Side-chain edits in a minibinder against bacterial dihydrofolate reductase

The starting design was a 63-residue helical minibinder directed at bacterial dihydrofolate reductase, the enzyme that reduces dihydrofolate to tetrahydrofolate. All structures, and all judgments of whether an edit strengthened, weakened or preserved binding, were computed rather than measured.

Target sequence: MTVHAIVAMTRDGVIGKRNALPWKLKGDLPRFKRLTMGQTVIMGLRTFESIGRPLPGRNTIVLDDQGREIEGLAVARSIAEAMELARSYGTDIFVIGGASVYAQMLPLVEVLHVSHVKKDYDGDVYFPEYNRSAWREVAREEYPEFEAVTYERVKIKRQAL

Starting binder sequence: NIKPLTPAERAEFMEVFKKMVRQYQNGRGNMHLAFYLLDVAEDSGLSFDDLEAEAERKVAAEQ

Predicted structure:
């Protein structure tokens, strides 16, 4: 079981403005589907409400510390509860937002999938700060509006002796 | 493994597409709804771009 995060952000780390994402990256939609299909997705309640329904073909866990019930969906009150549920599904895990869920789960993330948006957009929601030296680029795909880059967390403490 | 939509289901799906179009026109768009719309379109053998264009025309006609 590998923990992933998948996110689109500007050069300055903007992932949203108020309750909206100001961009629509059409090339990113098929990529998101390919990466997440058949897997587990973890999202905050506001992100779920922005869709209004579960994404088809994924196991959905909504993270909500108030434990609000959503008919037909797993709601976890904590990261520990979400991870326990996700283990029972036996798939990889994709954290898909919003900012609070990214910040809380980033320490568990092993693979980071970033769509680096080429245009600068103003915003007030940011991806959490993280140690860039802890991540290594392992794949890159060029799109007209963004670059899709895959990072893996560096696990090797010593490289050469 | 295409699962075509019935005519009634397609009409309902088009209403969700129109919702996305209206949201973007009002500065309230989000890509999470677009993820859902792509998934259903492709699973049903439909083109996201064609459906979006149809939704844009229908929304314009209602305004």

The binder sat mainly on its second helix. There Met31, Ala34, Phe35 and Leu38 gathered around target Leu29, while His32 and Tyr36 lay against target Ile51. Further along, Asp39 paired with target Arg58, and Glu42 and Asp43 with target Lys33. The first helix rested Tyr24 on target Trp23 and Lys24. The third brought Phe48 to target Leu29, Asp49 to target Lys26, and Glu52 to target Lys24 and Lys26.

Each step was made from, and compared with, the best design so far, called the incumbent.

1. R28S shortened a binder loop arginine that only grazed target Ala20. With the edit introduced, predicted affinity held about steady, and the incumbent stayed. Serine made the same marginal contact, which suggested that neither the length nor the charge of this side chain contributed much.

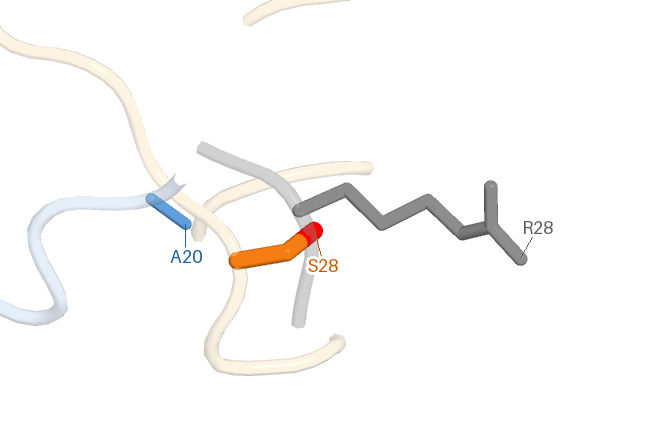
R28S beside target Ala20, with the old side chain in gray, the new one in orange and the target in blue. These views use one predicted model apiece and draw its polar contacts as dashes; the text goes by what most predictions agree on, which may be fewer bonds.

2. G29V replaced a binder loop glycine whose backbone hydrogen-bonded to that of target Leu21. According to the prediction, this made the binder worse at holding the target, and the edit was dropped. No reliable bound structure emerged. Glycine allows backbone angles and close approaches that branched valine does not, so the loop may have been strained or crowded.

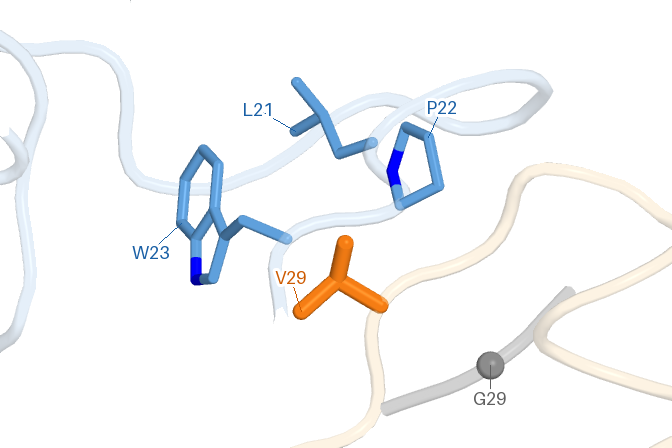
G29V with target Leu21, Pro22 and Trp23.

3. M20E, L33F and F35P came together. Binder Met20 had brushed target Lys24, Leu33 had brushed target Ser50 and Ile51, and Phe35 had rested against target Leu29 and Phe32. The variant was expected to bind less tightly and was set aside. Its placement was uncertain. Proline was a plausible culprit, since it removed an aromatic ring and tends to disrupt helices, but its effect was not isolated.

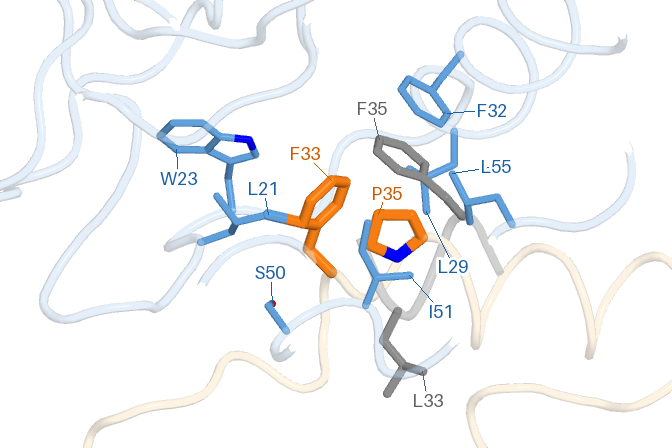
F35P and L33F among target residues including Leu29, Phe32, Ser50 and Ile51.

4. E42D took one methylene from a second-helix glutamate that formed a salt bridge with target Lys33. With it introduced, computed affinity rose sharply, and the variant became the incumbent. Asp42 kept the bridge, but the binder shifted. Its Met20 settled against target Lys24, its Met31 left target Lys24 and Leu25 for Ser50 and Ile51, and its Gly29 lost the bond to target Leu21. The shorter acid may have favored a better overall seating while preserving the same charge pair.

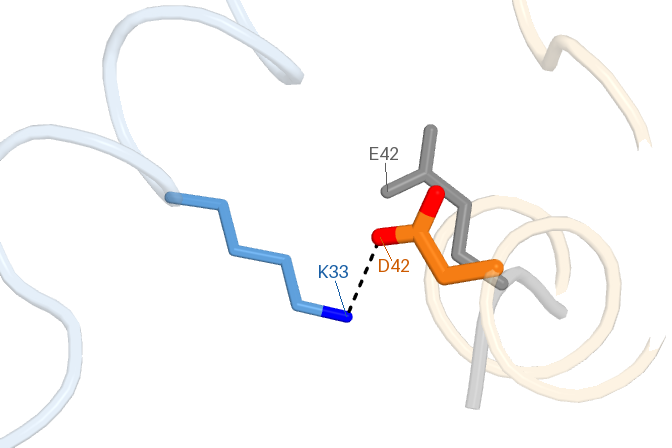
E42D beside target Lys33.

5. Y24Q, A34G and E52N altered all three helices. Binder Tyr24 had lain against target Trp23 and Lys24, Ala34 had skimmed target Lys24 and Leu29, and Glu52 had paired with target Lys24. The prediction made this binder far worse at holding the target, so the incumbent stood. No dependable arrangement was found. Losing an aromatic surface, loosening a helix with glycine and removing a charge could each have contributed.

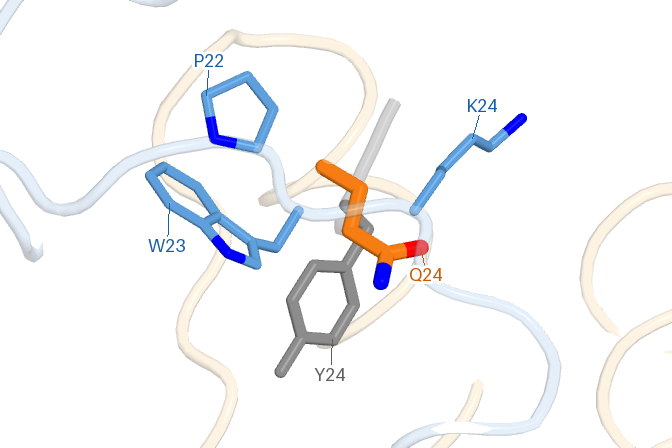
Y24Q with target Pro22, Trp23 and Lys24.

6. D39T changed a second-helix aspartate that, in the incumbent, bridged target Lys33 and Arg53. With threonine, the binder was expected to bind much less tightly, and the edit was discarded. The complex could not be modelled with confidence. A neutral hydroxyl probably could not stand in for a carboxylate between two positive side chains, and threonine also suits helices poorly.

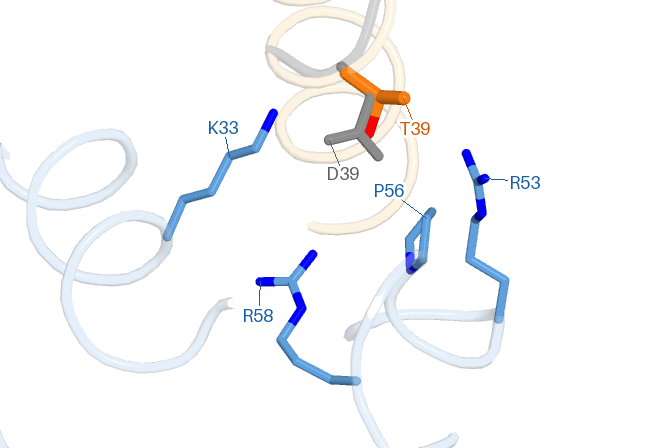
D39T with target Lys33, Arg53, Pro56 and Arg58.

7. D39K, D49G and E52Q replaced three binder acids. Asp39 had paired with target Lys33 and Arg53, Asp49 had hydrogen-bonded to the backbone of target Gly27, and Glu52 had paired with target Lys24. With these edits, predicted affinity fell steeply, and none was kept. The binder found no convincing position. A more positive face was probably a poor match for this basic surface, though the cost could not be divided among the edits.

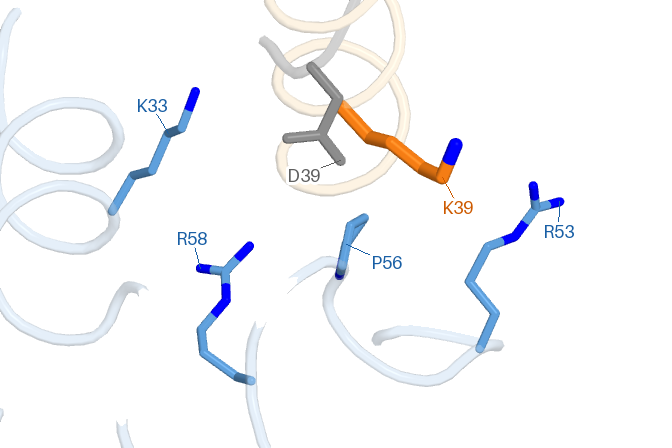
D39K with target Lys33, Arg53, Pro56 and Arg58.

8. H32A trimmed a histidine near the start of the second helix. It had contacted target Ile51, Gly52 and Arg53 and hydrogen-bonded to the backbones of target Ser50 and Ile51. According to the prediction, alanine made the binder better at holding the target, and it joined Asp42 in the incumbent. Only the backbone bond to target Ser50 remained. The contacts did not explain the gain, although the ring may have fitted awkwardly in this particular seating.

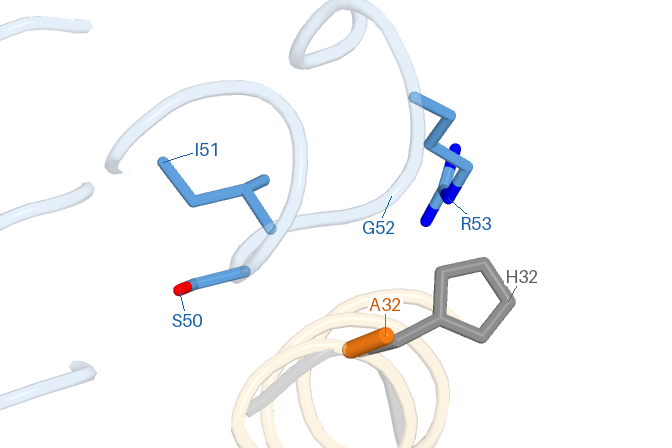
H32A with target Ser50, Ile51, Gly52 and Arg53.

9. F35Y added a hydroxyl to the binder ring that sat among target Leu29, Phe32, Ile51 and Leu55. The binder was then expected to bind less tightly, so phenylalanine stayed. Tyr35 kept its other neighbors but lost target Leu29, and binder Met31 lost target Ile51. This greasy patch probably offered the hydroxyl nothing to repay the cost of leaving water.

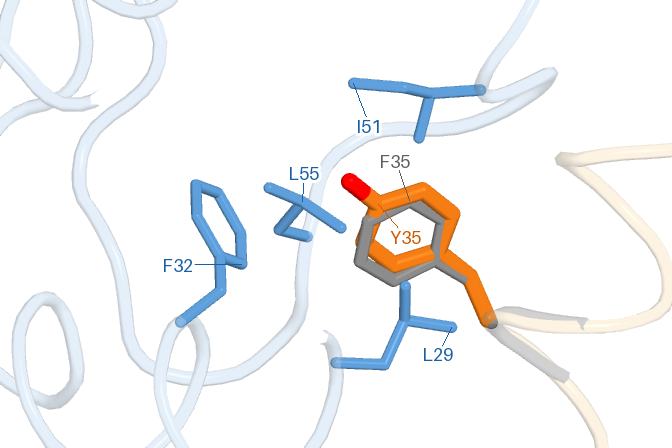
F35Y with target Leu29, Phe32, Ile51 and Leu55.

10. D42P replaced the binder aspartate paired with target Lys33. With proline introduced, modelled affinity fell a long way, and the incumbent was retained. No trustworthy pose was obtained. Proline has neither a charge for the salt bridge nor an amide hydrogen for the helix, so both the contact and the backbone supporting it may have suffered.

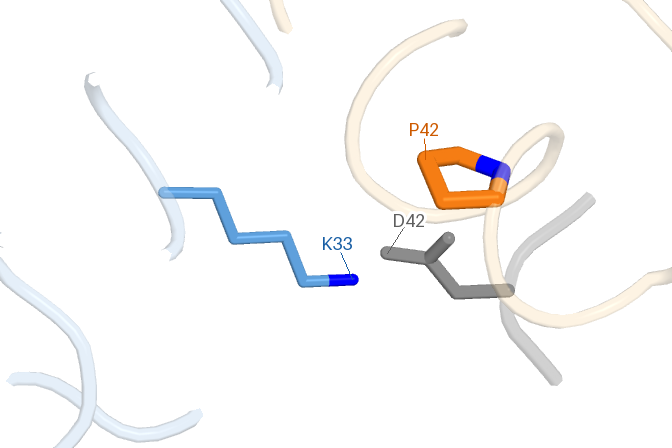
D42P beside target Lys33.

11. D39I put a hydrocarbon side chain where binder Asp39 had bridged target Lys33 and Arg53. According to the prediction, it left the binder far worse at holding the target, and it was rejected. The bound geometry was unresolved. Together with the threonine result, this suggested a need for the carboxylate, although both replacements also branch close to the backbone.

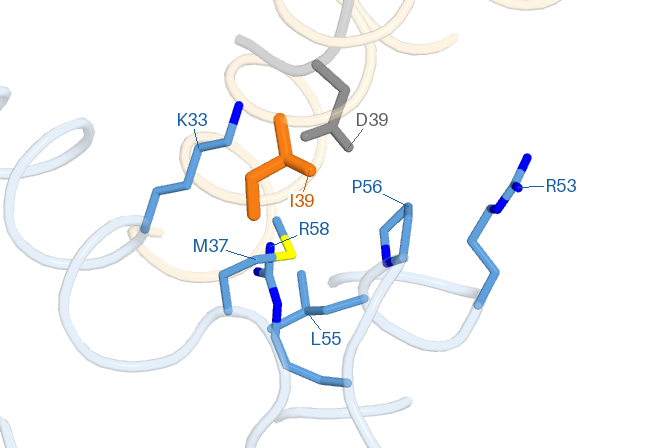
D39I among target residues including Lys33, Arg53, Pro56 and Arg58.

12. L5M, A32I and F35Y were combined. Binder Leu5, in a loop, had no lasting target contact, Ala32 shared a backbone bond with target Ser50, and Phe35 touched target Leu29, Phe32, Ile51 and Leu55. The variant was expected to bind much less tightly and was not kept. In a shifted pose, Ile32 met target Thr47 and Ile51, while Tyr35 retained only target Leu29 and Phe32. Binder Gly29 and Asn30 gained bonds to target Leu21 and Ser50, respectively, but Met31 lost target Ser50 and Ile51, and Asp39 lost its bridge to target Arg53. Added bulk at positions 32 and 35 may have displaced the helix.

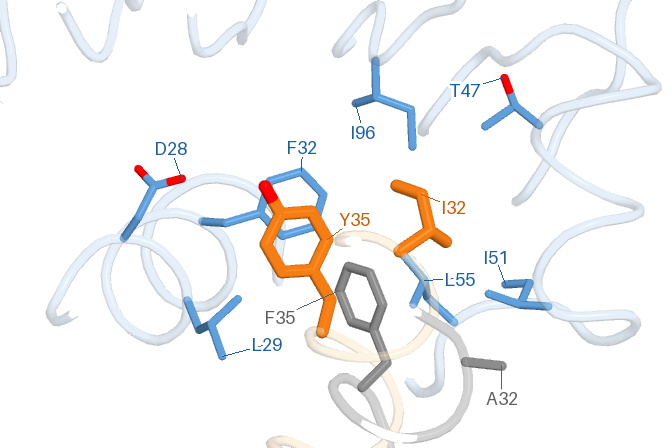
F35Y and A32I among target residues including Leu29, Phe32, Thr47 and Ile51.

13. M31Q, A32H and L38Y all fell in the second helix. Binder Met31 had touched target Ser50 and Ile51, Ala32 had bonded to the backbone of target Ser50, and Leu38 had covered target Leu29, Pro30 and Lys33. With the three introduced, predicted affinity rose, giving a new incumbent. The binder moved, and Gln31 lay against target Leu25 and Leu29, hydrogen-bonding to target Asp28 and the Leu25 backbone. His32 met target Thr47 and Ile51 and bonded to the backbone of target Ile96, as it had at the start, while Tyr38 kept the leucine's partners. Binder Tyr24 and Gly29 gained bonds to the target backbone at Trp23 and Leu21, and Val16 reached target Arg53. In exchange, Phe35 lost target Ile51 and Leu55, and Asp39 lost its bridge to target Lys33. The new hydrogen bonds may have secured a seating that suited histidine, but no single edit could be credited.

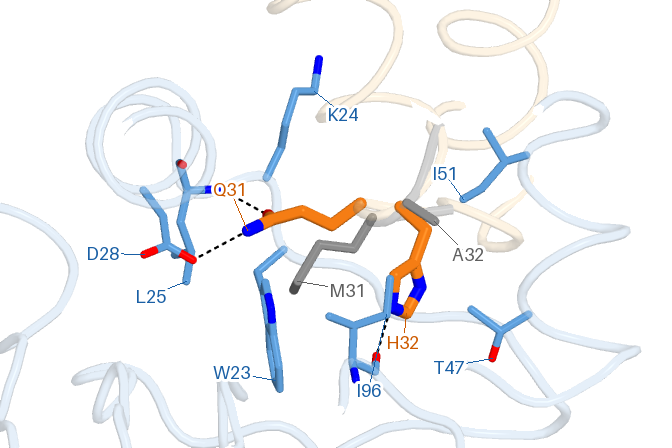
M31Q and A32H, with the old binder laid onto the new pose, among target residues including Leu25, Asp28, Thr47, Ile51 and Ile96.

14. Y24F, N30S and F48V each made a binder side chain smaller. Tyr24 had lain along target Pro22, Trp23 and Lys24 and bonded to the Trp23 backbone, Asn30 had bonded to target Ser50, and Phe48 had touched target Leu29. The prediction rated the variant worse at holding the target, and the incumbent remained. Ser30 kept its bond, but Phe24 lost both its bond and target Pro22. Val48 and binder Gln31 no longer reached target Leu29. These losses probably outweighed new packing between binder His32 and target Ile96.

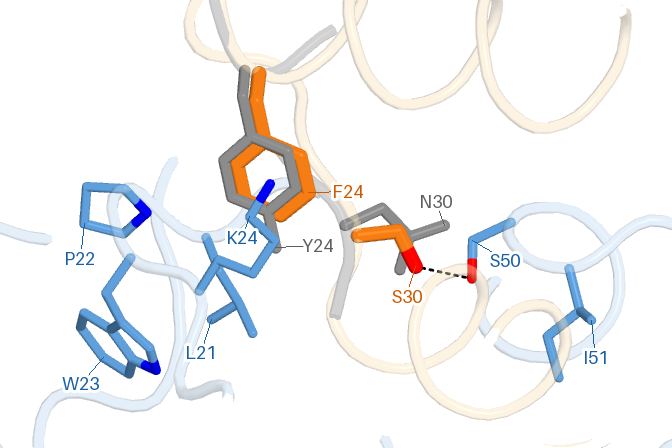
Y24F and N30S among target residues including Pro22, Trp23, Lys24 and Ser50.

15. V16E placed an acid in the first helix, where valine had leaned on target Arg53. With it, the binder was expected to bind less tightly, and valine was kept. Glu16 did form a salt bridge with that arginine. However, binder Gln31 lost its bond to target Leu25 and its contact with target Leu29, and binder Leu33 came away from target Ile51. The added charge pair apparently did not repay the disturbance elsewhere.

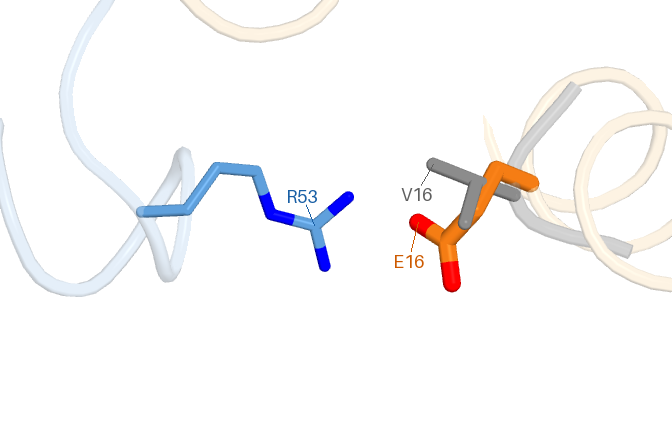
V16E beside target Arg53.

16. R28E, F35K and D39E were made together. Binder Arg28 had grazed target Ala20, Phe35 had pressed against target Leu29 and Phe32, and Asp39 had touched target Lys33 and Pro56 while pairing with Arg58. With these edits, computed affinity dropped sharply, and the incumbent stood. The new residues kept those partners except target Pro56. Binder His32 lost its bond to target Ile96, Leu33 lost target Ile51, and Tyr38 lost target Lys33. Placing the charge of Lys35 on a hydrophobic patch was a likely cost, though it was not tested alone.

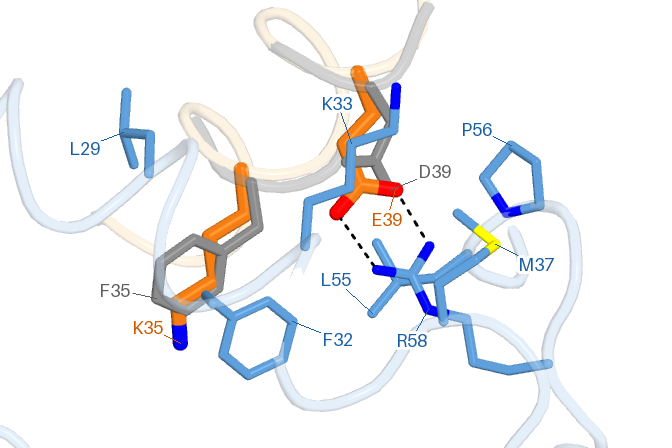
D39E and F35K among target residues including Leu29, Phe32, Lys33, Pro56 and Arg58.

17. Y24L, G27N and F35W were combined. Binder Tyr24 had spanned target Pro22 to Lys24 and bonded to the backbone there, loop residue Gly27 had skimmed target Ala20, and Phe35 had met target Leu29 and Phe32. According to the prediction, the set made the binder worse at holding the target, and it was dropped. Trp35 additionally reached target Ile6 and Ile96 and bonded to target Asp28, but Leu24 kept only target Lys24, and Asn27 merely brushed target Pro22. Binder Val16, Gln31 and Leu33 lost target Arg53, Leu29 and Ile51, respectively. Either the missing tyrosine or the larger ring could have loosened the surrounding fit.

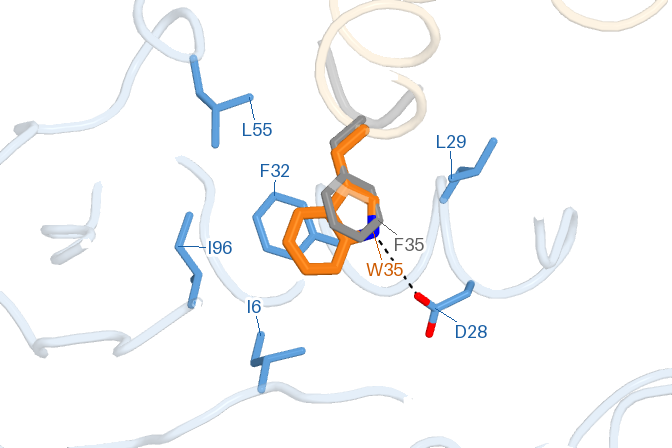
F35W with target Ile6, Asp28, Leu29, Phe32, Leu55 and Ile96.

The best design overall came from step 13 and was predicted to bind far better than the start. It carried M31Q, L38Y and E42D, with position 32 returned to histidine.

Final binder sequence: NIKPLTPAERAEFMEVFKKMVRQYQNGRGNQHLAFYLYDVADDSGLSFDDLEAEAERKVAAEQ

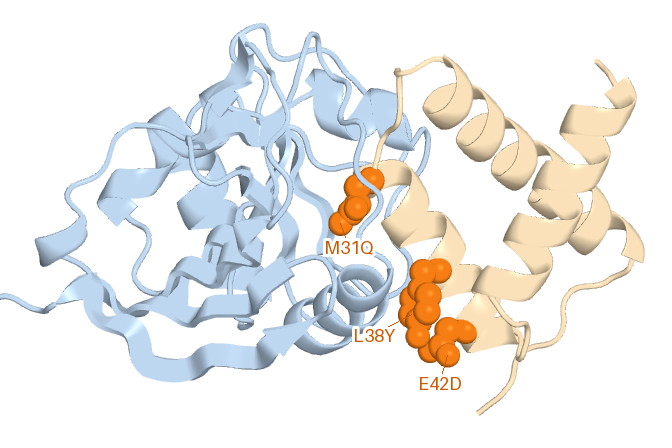
The whole final complex, with the target in pale blue, the binder in pale orange and the side chains changed by M31Q, L38Y and E42D as orange spheres.

The predictions favored a second helix that matched a hydrophobic patch and the basic surface beside it. Binder position 35 did best with phenylalanine against target Leu29 and Phe32. Short acids suited the basic surface, with Asp39 facing target Arg53 or Arg58, depending on the seating, and Asp42 facing target Lys33. Binder Gln31, His32 and Tyr38 were favored as a group, supplying hydrogen bonds and aromatic packing, although alanine was preferred at 32 in another seating. Binder Tyr24, Phe48 and the third-helix acids appeared worth keeping, but were only changed in combinations.

The predictions disfavored proline in the second helix, polar or charged groups at 35, loss of the acid at 39, valine in place of Gly29 and glutamate in place of Val16. They favored new contacts only when the interface as a whole could accommodate them.